# Reading the interface of a minibinder against a cupin protein

The target was a cupin type-1 domain-containing protein from Acidobacteriota, and the sequence used may represent just one domain.

Target sequence: MEKMALVTMMLMAVPLMAASPAEVSIWTAAELKAQGEKLVPKMSEKKVASERLATYGNHLTMIAHREADGEAEIHETQADFFFVQSGTATLVFGGEVPGAKTTAPNERRGPSIKGGERKTLSPGDVVHIPARIPHQLLVPAGKEFTYFVIKVDTP

The binding site combined strands and loops. The strands presented hydrophobic Leu60 and Met62 among polar and charged residues, including Ser50, Arg52, Arg109, Lys151 and Asp153. Another stretch of the target ran from Lys101 through Ala104 into a loop at Pro105.

Starting binder sequence: MKKNKKDYDKLAEFFNDFAINYAIRMPDKEKLFEEAKKSAKDYMPELKDSIDEYDDELKKIVLQ

The predicted pose of the binder on its target:
């Protein structure tokens, strides 16, 4: 009992959300909402913006915001976890990406997915997409989709 | 006065994707930025001058 109390006290002494990757990170729902709202004026012409929040030993966290269809994406070395914060989107996954091009190291992109499966995503949904699986988020004009992301390196 | 928006958008996307892919394995953010510039110049040699022109903006993307 007392050993567990000391360990708990030591964990409670960890600095409040300091920028150290070795420390516990907490993003409250209200903080994630505010972070998503800050992305709106940062959107590119593609109506997408994102920001890395923290980097750890084999993963990193991000917040992302979309107001139009994304490109089909293939990440060669990273798995994705999406945690939907607000809005809705259609996730298309699997299949093939006709005309896929390498747009940066380990990143391939194309205009669409041929074949594959579709799933509507809503707030509170969690998605895991293994590395090398094509995926695309479709967001109709006039709508938004905001989601928290963990990217995990896969050897 | 205004820099080439098309060049910047293409570079910003590249540098963002590079940082996402390599930030974990390259925690030294200054080194990460220098490697991103080297990669961008190899991958998009026609944009070499724009990479130098947008150095400060591109660094902010990588060092987020």
């Amino acid at each position: 009992m007392e050993k567990m109390a000391l360990v708990t006290m030591m964990l409670m002494a960890v600095p409040l959300m300091a920028a150290s990757p070795a420390e516990v990170s907490i993003w409250t729902a209200a903080e994630l909402k505010a972070q998503g709202e800050k992305l709106v004026p940062k959107m590119s012409e593609k109506k997408v913006a994102s920001e890395r929040l923290a980097t750890y030993g084999n993963h990193l966290t991000m917040i992302a915001h979309r107001e139009a269809d994304g490109e089909a994406e293939i990440h060669e070395t990273q798995a994705d976890f999406f945690f939907v914060q607000s809005g809705t989107a259609t996730l298309v996954f699997g299949g093939e990406v006709p005309g896929a091009k390498t747009t940066a190291p380990n990143e391939r992109r194309g205009p669409s997915i041929k074949g594959g499966e579709r799933k509507t995503l809503s707030p509170g949904d969690v998605v895991h997409i293994p590395a090398r699986i094509p995926h695309q988020l479709l967001v109709p004009a006039g709508k938004e989709f905001t989601y928290f992301v963990i990217k995990v390196d896969t050897p | 006065m205004k820099k080439n928006k098309k060049d910047y958008d293409k570079l910003a996307e590249f540098f963002n994707d590079f940082a996402i892919n390599y930030a974990i394995r390259m925690p030294d953010k200054e080194k990460l930025f220098e490697e991103a510039k080297k990669s961008a110049k190899d991958y998009m040699p026609e944009l070499k001058d724009s990479i130098d022109e947008y150095d400060d903006e591109l660094k902010k993307i990588v060092l987020q």

This helical, 64-residue minibinder met the site mainly through its first helix. Each mutant was made from, and compared with, the best design up to that point, called the current lead. All structures and binding effects described here were computed, and none was tested by experiment.

## Glutamate 35 to methionine

Given this mutation, the binder was expected to fall short of the starting design in binding the target. Neither side chain made a lasting target contact from this position in helix 2, so the contacts did not explain the loss.

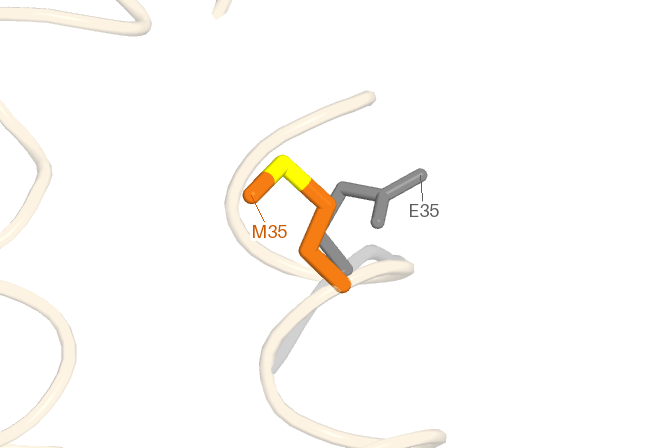
Glutamate 35 to methionine, with no target residue near enough to draw; close-ups show the old side chain in gray, the new in orange and target residues in blue. The close-ups each come from a single predicted structure, whose polar contacts are dashed; the text counts only contacts that most of the models share.

## Tyrosine 22 to glutamine and glutamate 35 to methionine

This double mutant was predicted to bind more strongly than the starting design and became the current lead. In helix 1, Tyr22 had rested against target Pro105 and hydrogen-bonded to Asn106. Gln22 lay against target Ala104 and Pro105 and hydrogen-bonded to the proline's backbone, while Met35 only grazed that proline. Elsewhere, binder Asn16 gained a hydrogen bond to the backbone of target Ser50, and binder Glu13 lost its salt bridge to target Arg109.

Because Met35 alone had been unfavorable, the gain probably came from Gln22, either by itself or in cooperation with the methionine.

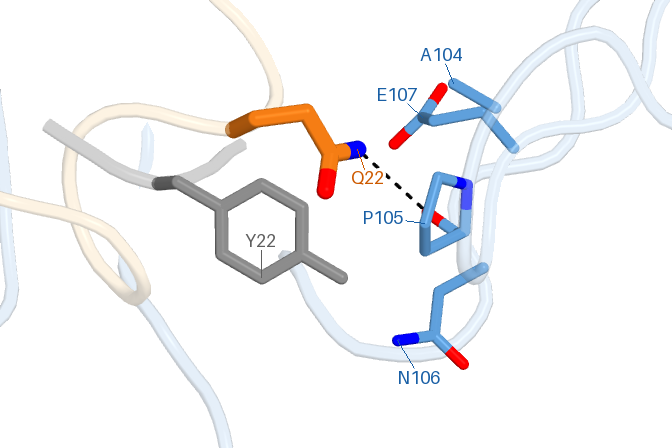
Tyrosine 22 to glutamine, with target Ala104, Pro105, Asn106 and Glu107.

## Arginine 25 to lysine

Predicted affinity was essentially unaltered, and the lead kept arginine. In helix 1, Arg25 had leaned on target Thr77 and Asp153, formed a salt bridge with the aspartate and hydrogen-bonded to the Thr154 backbone. Lys25 preserved the salt bridge and hydrogen-bonded to target Thr77, suggesting that either positive side chain could serve.

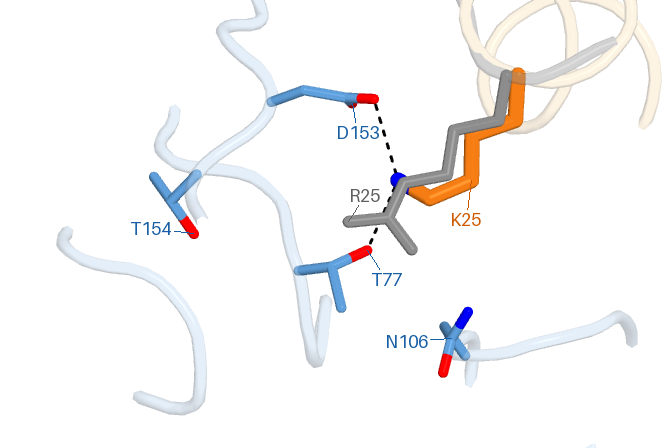
Arginine 25 to lysine, with target Thr77, Asn106, Asp153 and Thr154.

## Asparagine 16 to methionine and aspartate 17 to glycine

Assessed computationally, this mutant greatly underperformed the current lead and was dropped. Binder Asn16 had hydrogen-bonded to the side chain and backbone of target Ser50, and binder Asp17 had paired with target Arg109. The mutant could not be placed reliably on the target, leaving its contacts unknown. Losing both polar groups may have hurt, as may glycine's tendency to loosen a helix, but neither mutation could be blamed alone.

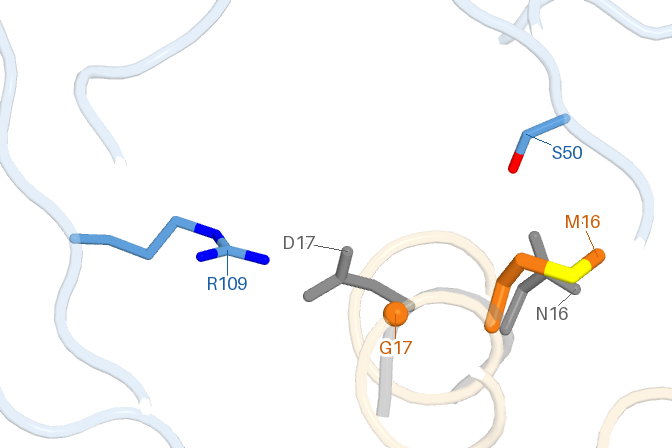
Asparagine 16 to methionine and aspartate 17 to glycine, with target Ser50 and Arg109.

## Glutamate 13 to aspartate and glutamine 22 to serine

Following these helix 1 mutations, the complex was predicted to be about equally stable, so neither was kept. Glu13 had lain against target Lys46, whereas the shorter Asp13 hydrogen-bonded to target Ser44. Ser22 lost the glutamine's hydrogen bond and only brushed target Ala104 and Pro105. New contacts may have compensated: binder Ile20 reached target Leu60, and binder Ser39 hydrogen-bonded to the backbone of target Thr103.

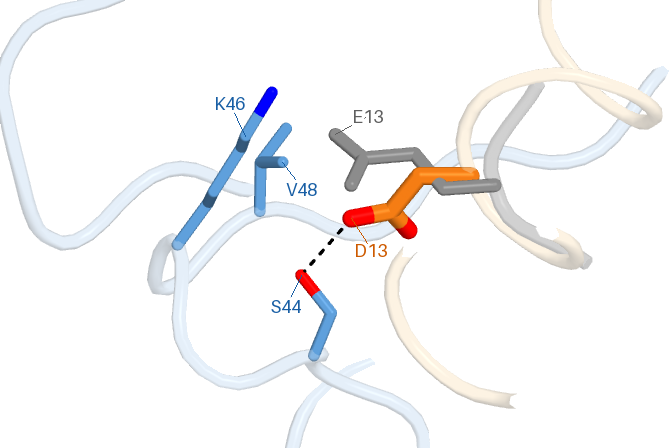
Glutamate 13 to aspartate, with target Ser44, Lys46 and Val48.

## Aspartate 17 to glutamine

With glutamine here, the mutant was expected to bind less well than the current lead and was set aside. The salt bridge from Asp17 to target Arg109 gave way to hydrogen bonds with target Ser50 and Arg109. A neutral amide was apparently a poor substitute for a negative charge beside that arginine, despite contacts gained elsewhere.

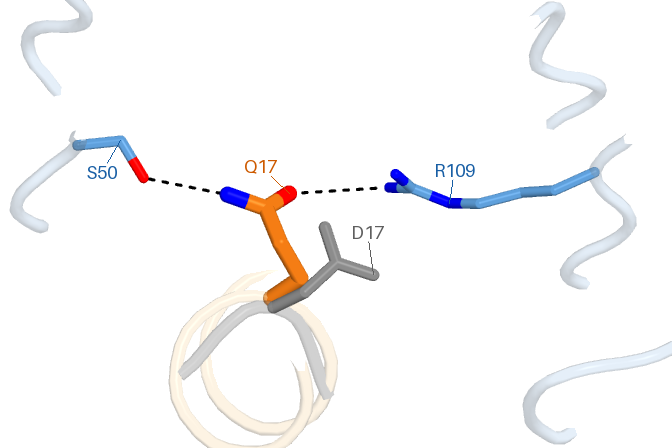
Aspartate 17 to glutamine, with target Ser50 and Arg109.

## Alanine 19 to serine

The serine mutant showed stronger predicted binding and became the current lead. Ala19, in helix 1, had scarcely reached target Arg52, and Ser19 made no persistent target contact. Binder Ile20 did gain packing against target Leu60, but that had also appeared in mutants that were no better. The contacts therefore left the gain unexplained.

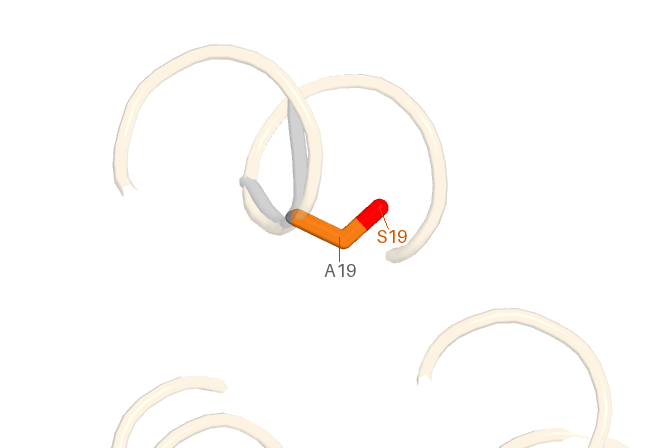
Alanine 19 to serine, with no target residue close enough to show.

## Asparagine 16 to tyrosine

Predicted affinity was severely compromised, and the lead kept asparagine. Tyr16 retained the hydrogen bond to the backbone of target Ser50 but lost the one to its side chain. Packing also disappeared between binder Glu13 and target Ser44, and between binder Ile20 and target Leu60. The large ring may have disturbed the seating of helix 1.

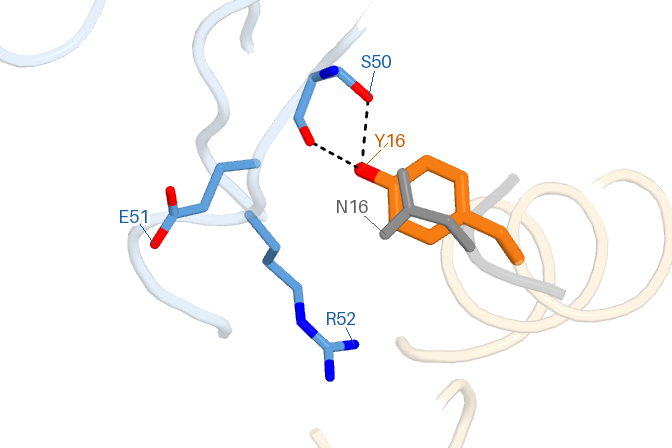
Asparagine 16 to tyrosine, with target Ser50, Glu51 and Arg52.

## Asparagine 16 to leucine

In the models, this mutant underperformed the current lead and was not kept. Leucine is close to asparagine in size, but its side chain cannot form hydrogen bonds. Both bonds to target Ser50 vanished, leaving a glancing contact, and binder Ile20 lost its packing against target Arg52. Similar size was evidently not enough.

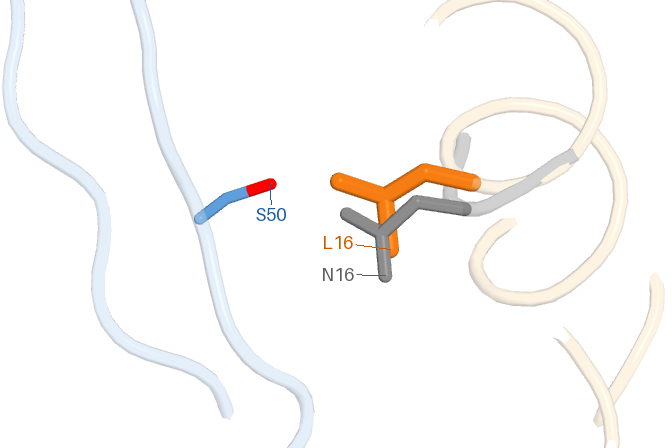
Asparagine 16 to leucine, with target Ser50.

## Phenylalanine 18 to valine

Following this mutation, the complex was predicted to be more stable, and the mutant became the current lead. From helix 1, Phe18 had covered target Ala104 and Pro105, whereas Val18 touched only Ala104. Helix 2 gained contacts there, with binder Met35 settling against target Pro105 and binder Ser39 against target Ala104. Removing the ring plausibly made room for the second helix to share this surface.

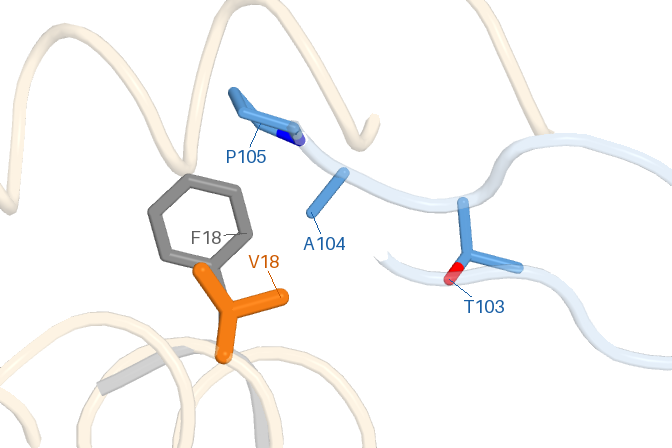
Phenylalanine 18 to valine, with target Thr103, Ala104 and Pro105.

## Asparagine 16 to histidine

Given histidine here, the mutant was expected to fall short of the current lead and was discarded. His16 kept both hydrogen bonds to target Ser50. However, binder Asp17 lost its salt bridge to target Arg109, and binder Glu13 and Gln22 lost packing against target Ser44 and Pro105, respectively. The ring may have satisfied its own partner at the expense of the rest of the helix.

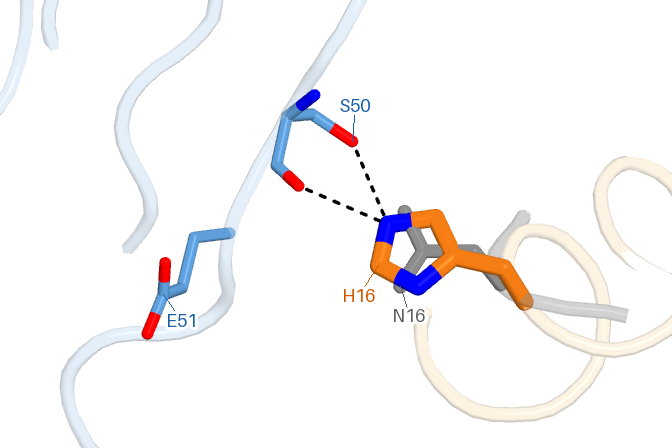
Asparagine 16 to histidine, with target Ser50 and Glu51.

## Lysine 29 to tyrosine and tyrosine 43 to histidine

This helix 2 double mutant was predicted to bind more weakly, leaving the lead unchanged. Tyr29 removed a positive charge near target Arg52 but only skimmed that residue and Thr55. His43 kept the tyrosine's contact with target Thr103 but lost Lys101, and binder Ser39 came away from target Ala104. Lost packing may have outweighed any relief from repulsion, although the two mutations were not tested separately.

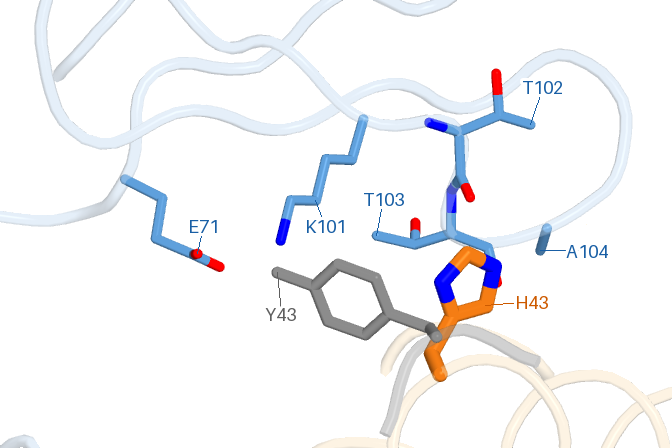
Tyrosine 43 to histidine, with target Glu71 and Lys101 through Ala104.

## Glutamine 22 to leucine

Computed affinity was reduced, so glutamine stayed. Leu22 lay against target Ala104 and Pro105 but could not replace the hydrogen bond to the proline's backbone. Serine had also lacked that bond and been tolerated in a double mutant, so the preference may have been for a modestly sized polar residue more than for one particular bond.

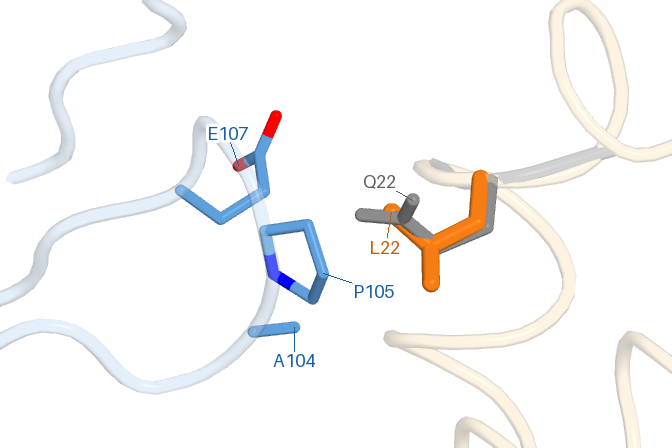
Glutamine 22 to leucine, with target Ala104, Pro105 and Glu107.

## Alanine 23 to glycine

When modeled, this mutant performed far worse than the current lead and was dropped. Ala23 had made only faint contact with target Arg52, Thr55 and Leu60. Gly23 grazed Thr55 alone, and the salt bridge between binder Asp17 and target Arg109 disappeared. So large a penalty for so little direct contact suggested that glycine's flexibility had destabilized helix 1.

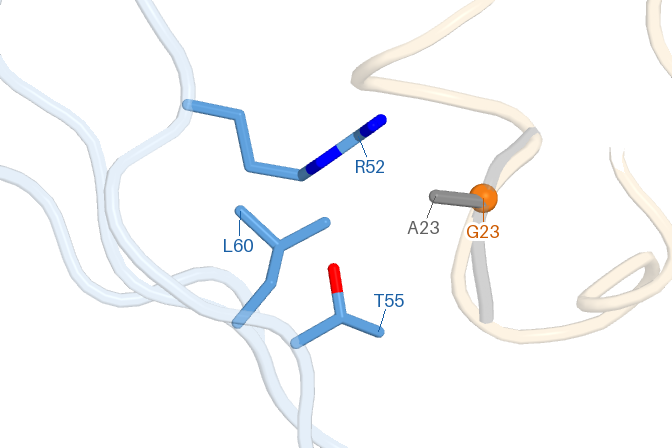
Alanine 23 to glycine, with target Arg52, Thr55 and Leu60.

## Isoleucine 20 to alanine

After this mutation, the complex was predicted to be much less stable, and the lead kept isoleucine. Ile20 had nestled among target Glu51, Arg52, Leu60, Met62 and Lys151; even charged residues offer nonpolar carbon chains for such packing. Ala20 reached only Met62, probably leaving a gap that a new hydrogen bond from binder Ser19 to target Arg52 could not offset.

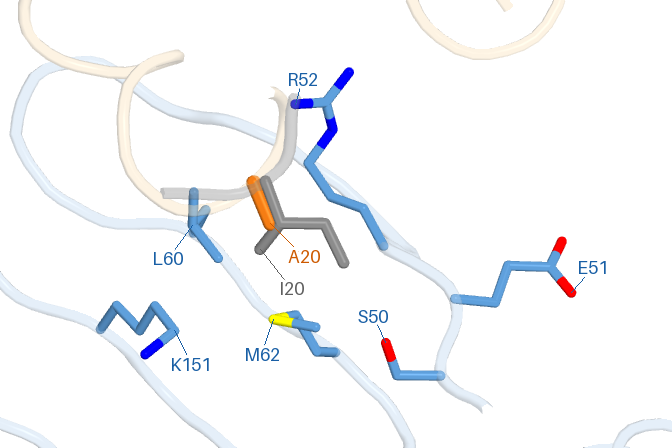
Isoleucine 20 to alanine, with target Ser50, Glu51, Arg52, Leu60, Met62 and Lys151.

## Alanine 23 to proline

With proline here, binding was expected to fall far short of the current lead's, and alanine stayed. Ala23 had sat lightly against target Arg52, Thr55 and Leu60, but no dependable bound arrangement emerged for the mutant. Proline lacks the backbone amide hydrogen needed within a helix, so this result, like glycine's, pointed toward disruption of helix 1.

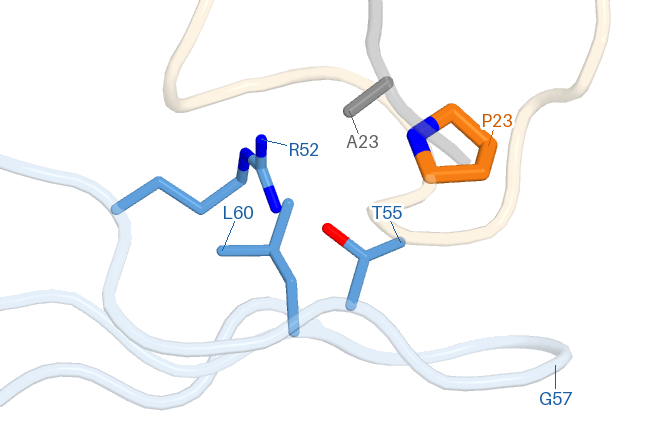
Alanine 23 to proline, laid onto the earlier design's pose, with target Arg52, Thr55, Gly57 and Leu60.

## Glutamate 13 to histidine and aspartate 17 to glutamate

This mutant was predicted to bind on par with the current lead and was not adopted. His13 still touched target Ser44 but lost the glutamate's hydrogen bond to it and its packing against Lys46 and Val48. Glu17 lost the salt bridge to target Arg109 and lay near the like-charged target Glu73, while binder Asp9 gained packing against target Glu45. These mostly unfavorable changes did not explain the even outcome, which cautioned against treating that salt bridge as essential.

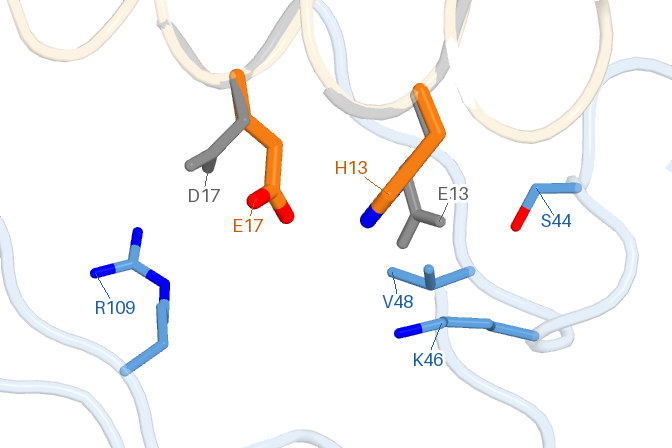
Glutamate 13 to histidine and aspartate 17 to glutamate, with target Ser44, Lys46, Val48 and Arg109.

## Arginine 25 to glutamine

Predicted affinity was compromised, and arginine was retained. Gln25 offered a hydrogen bond to target Asp153 in place of the salt bridge and lost the contacts with target Thr77 and Thr154. Since lysine had been tolerated, positive charge was the likeliest missing ingredient.

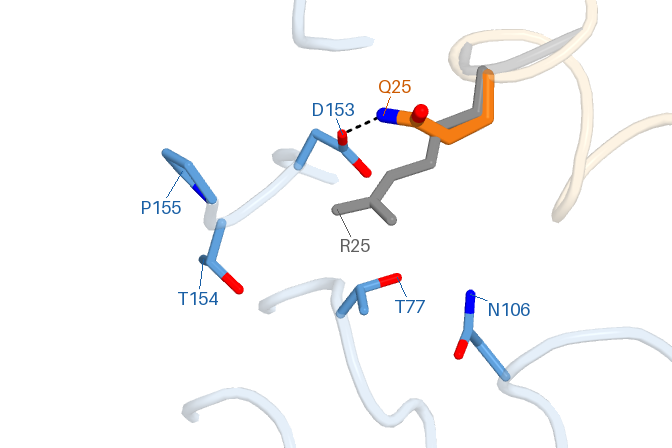
Arginine 25 to glutamine, with target Thr77, Asn106, Asp153, Thr154 and Pro155.

## What the target wanted from a binder

The best design overall carried phenylalanine 18 to valine, alanine 19 to serine, tyrosine 22 to glutamine and glutamate 35 to methionine. Its predicted binding was far better than that of the starting design, and its interface was modeled with confidence.

Final binder sequence: MKKNKKDYDKLAEFFNDVSINQAIRMPDKEKLFEMAKKSAKDYMPELKDSIDEYDDELKKIVLQ

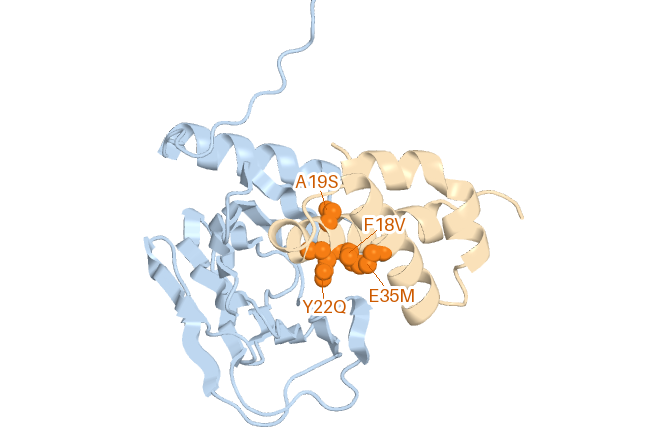
The whole final complex, with the target in pale blue, the binder in pale orange and side chains that differ from the start as orange spheres.

The predictions favored an intact first helix with a substantial hydrophobic side chain, Ile20, seated against target Leu60 and Met62. Binder Asn21 and Ile24 also contacted the target but were never varied. Around this center, the preferred binder residues were a compact hydrogen-bonding asparagine at 16 for target Ser50, a positive residue at 25 for target Asp153 and, less certainly, an acidic residue at 17. Binder position 13 tolerated changes in double mutants, and serine at 19 helped for unclear reasons.

Beside target Ala104 and Pro105, the models favored valine at binder position 18 and polar glutamine at 22 over aromatic rings, with Met35 and Ser39 of helix 2 sharing that surface and Tyr43 extending the contact. They argued against larger or nonpolar replacements at 16, leucine at 22, shrinking Ile20, neutralizing positions 17 or 25, and replacing helix-friendly Ala23 with glycine or proline.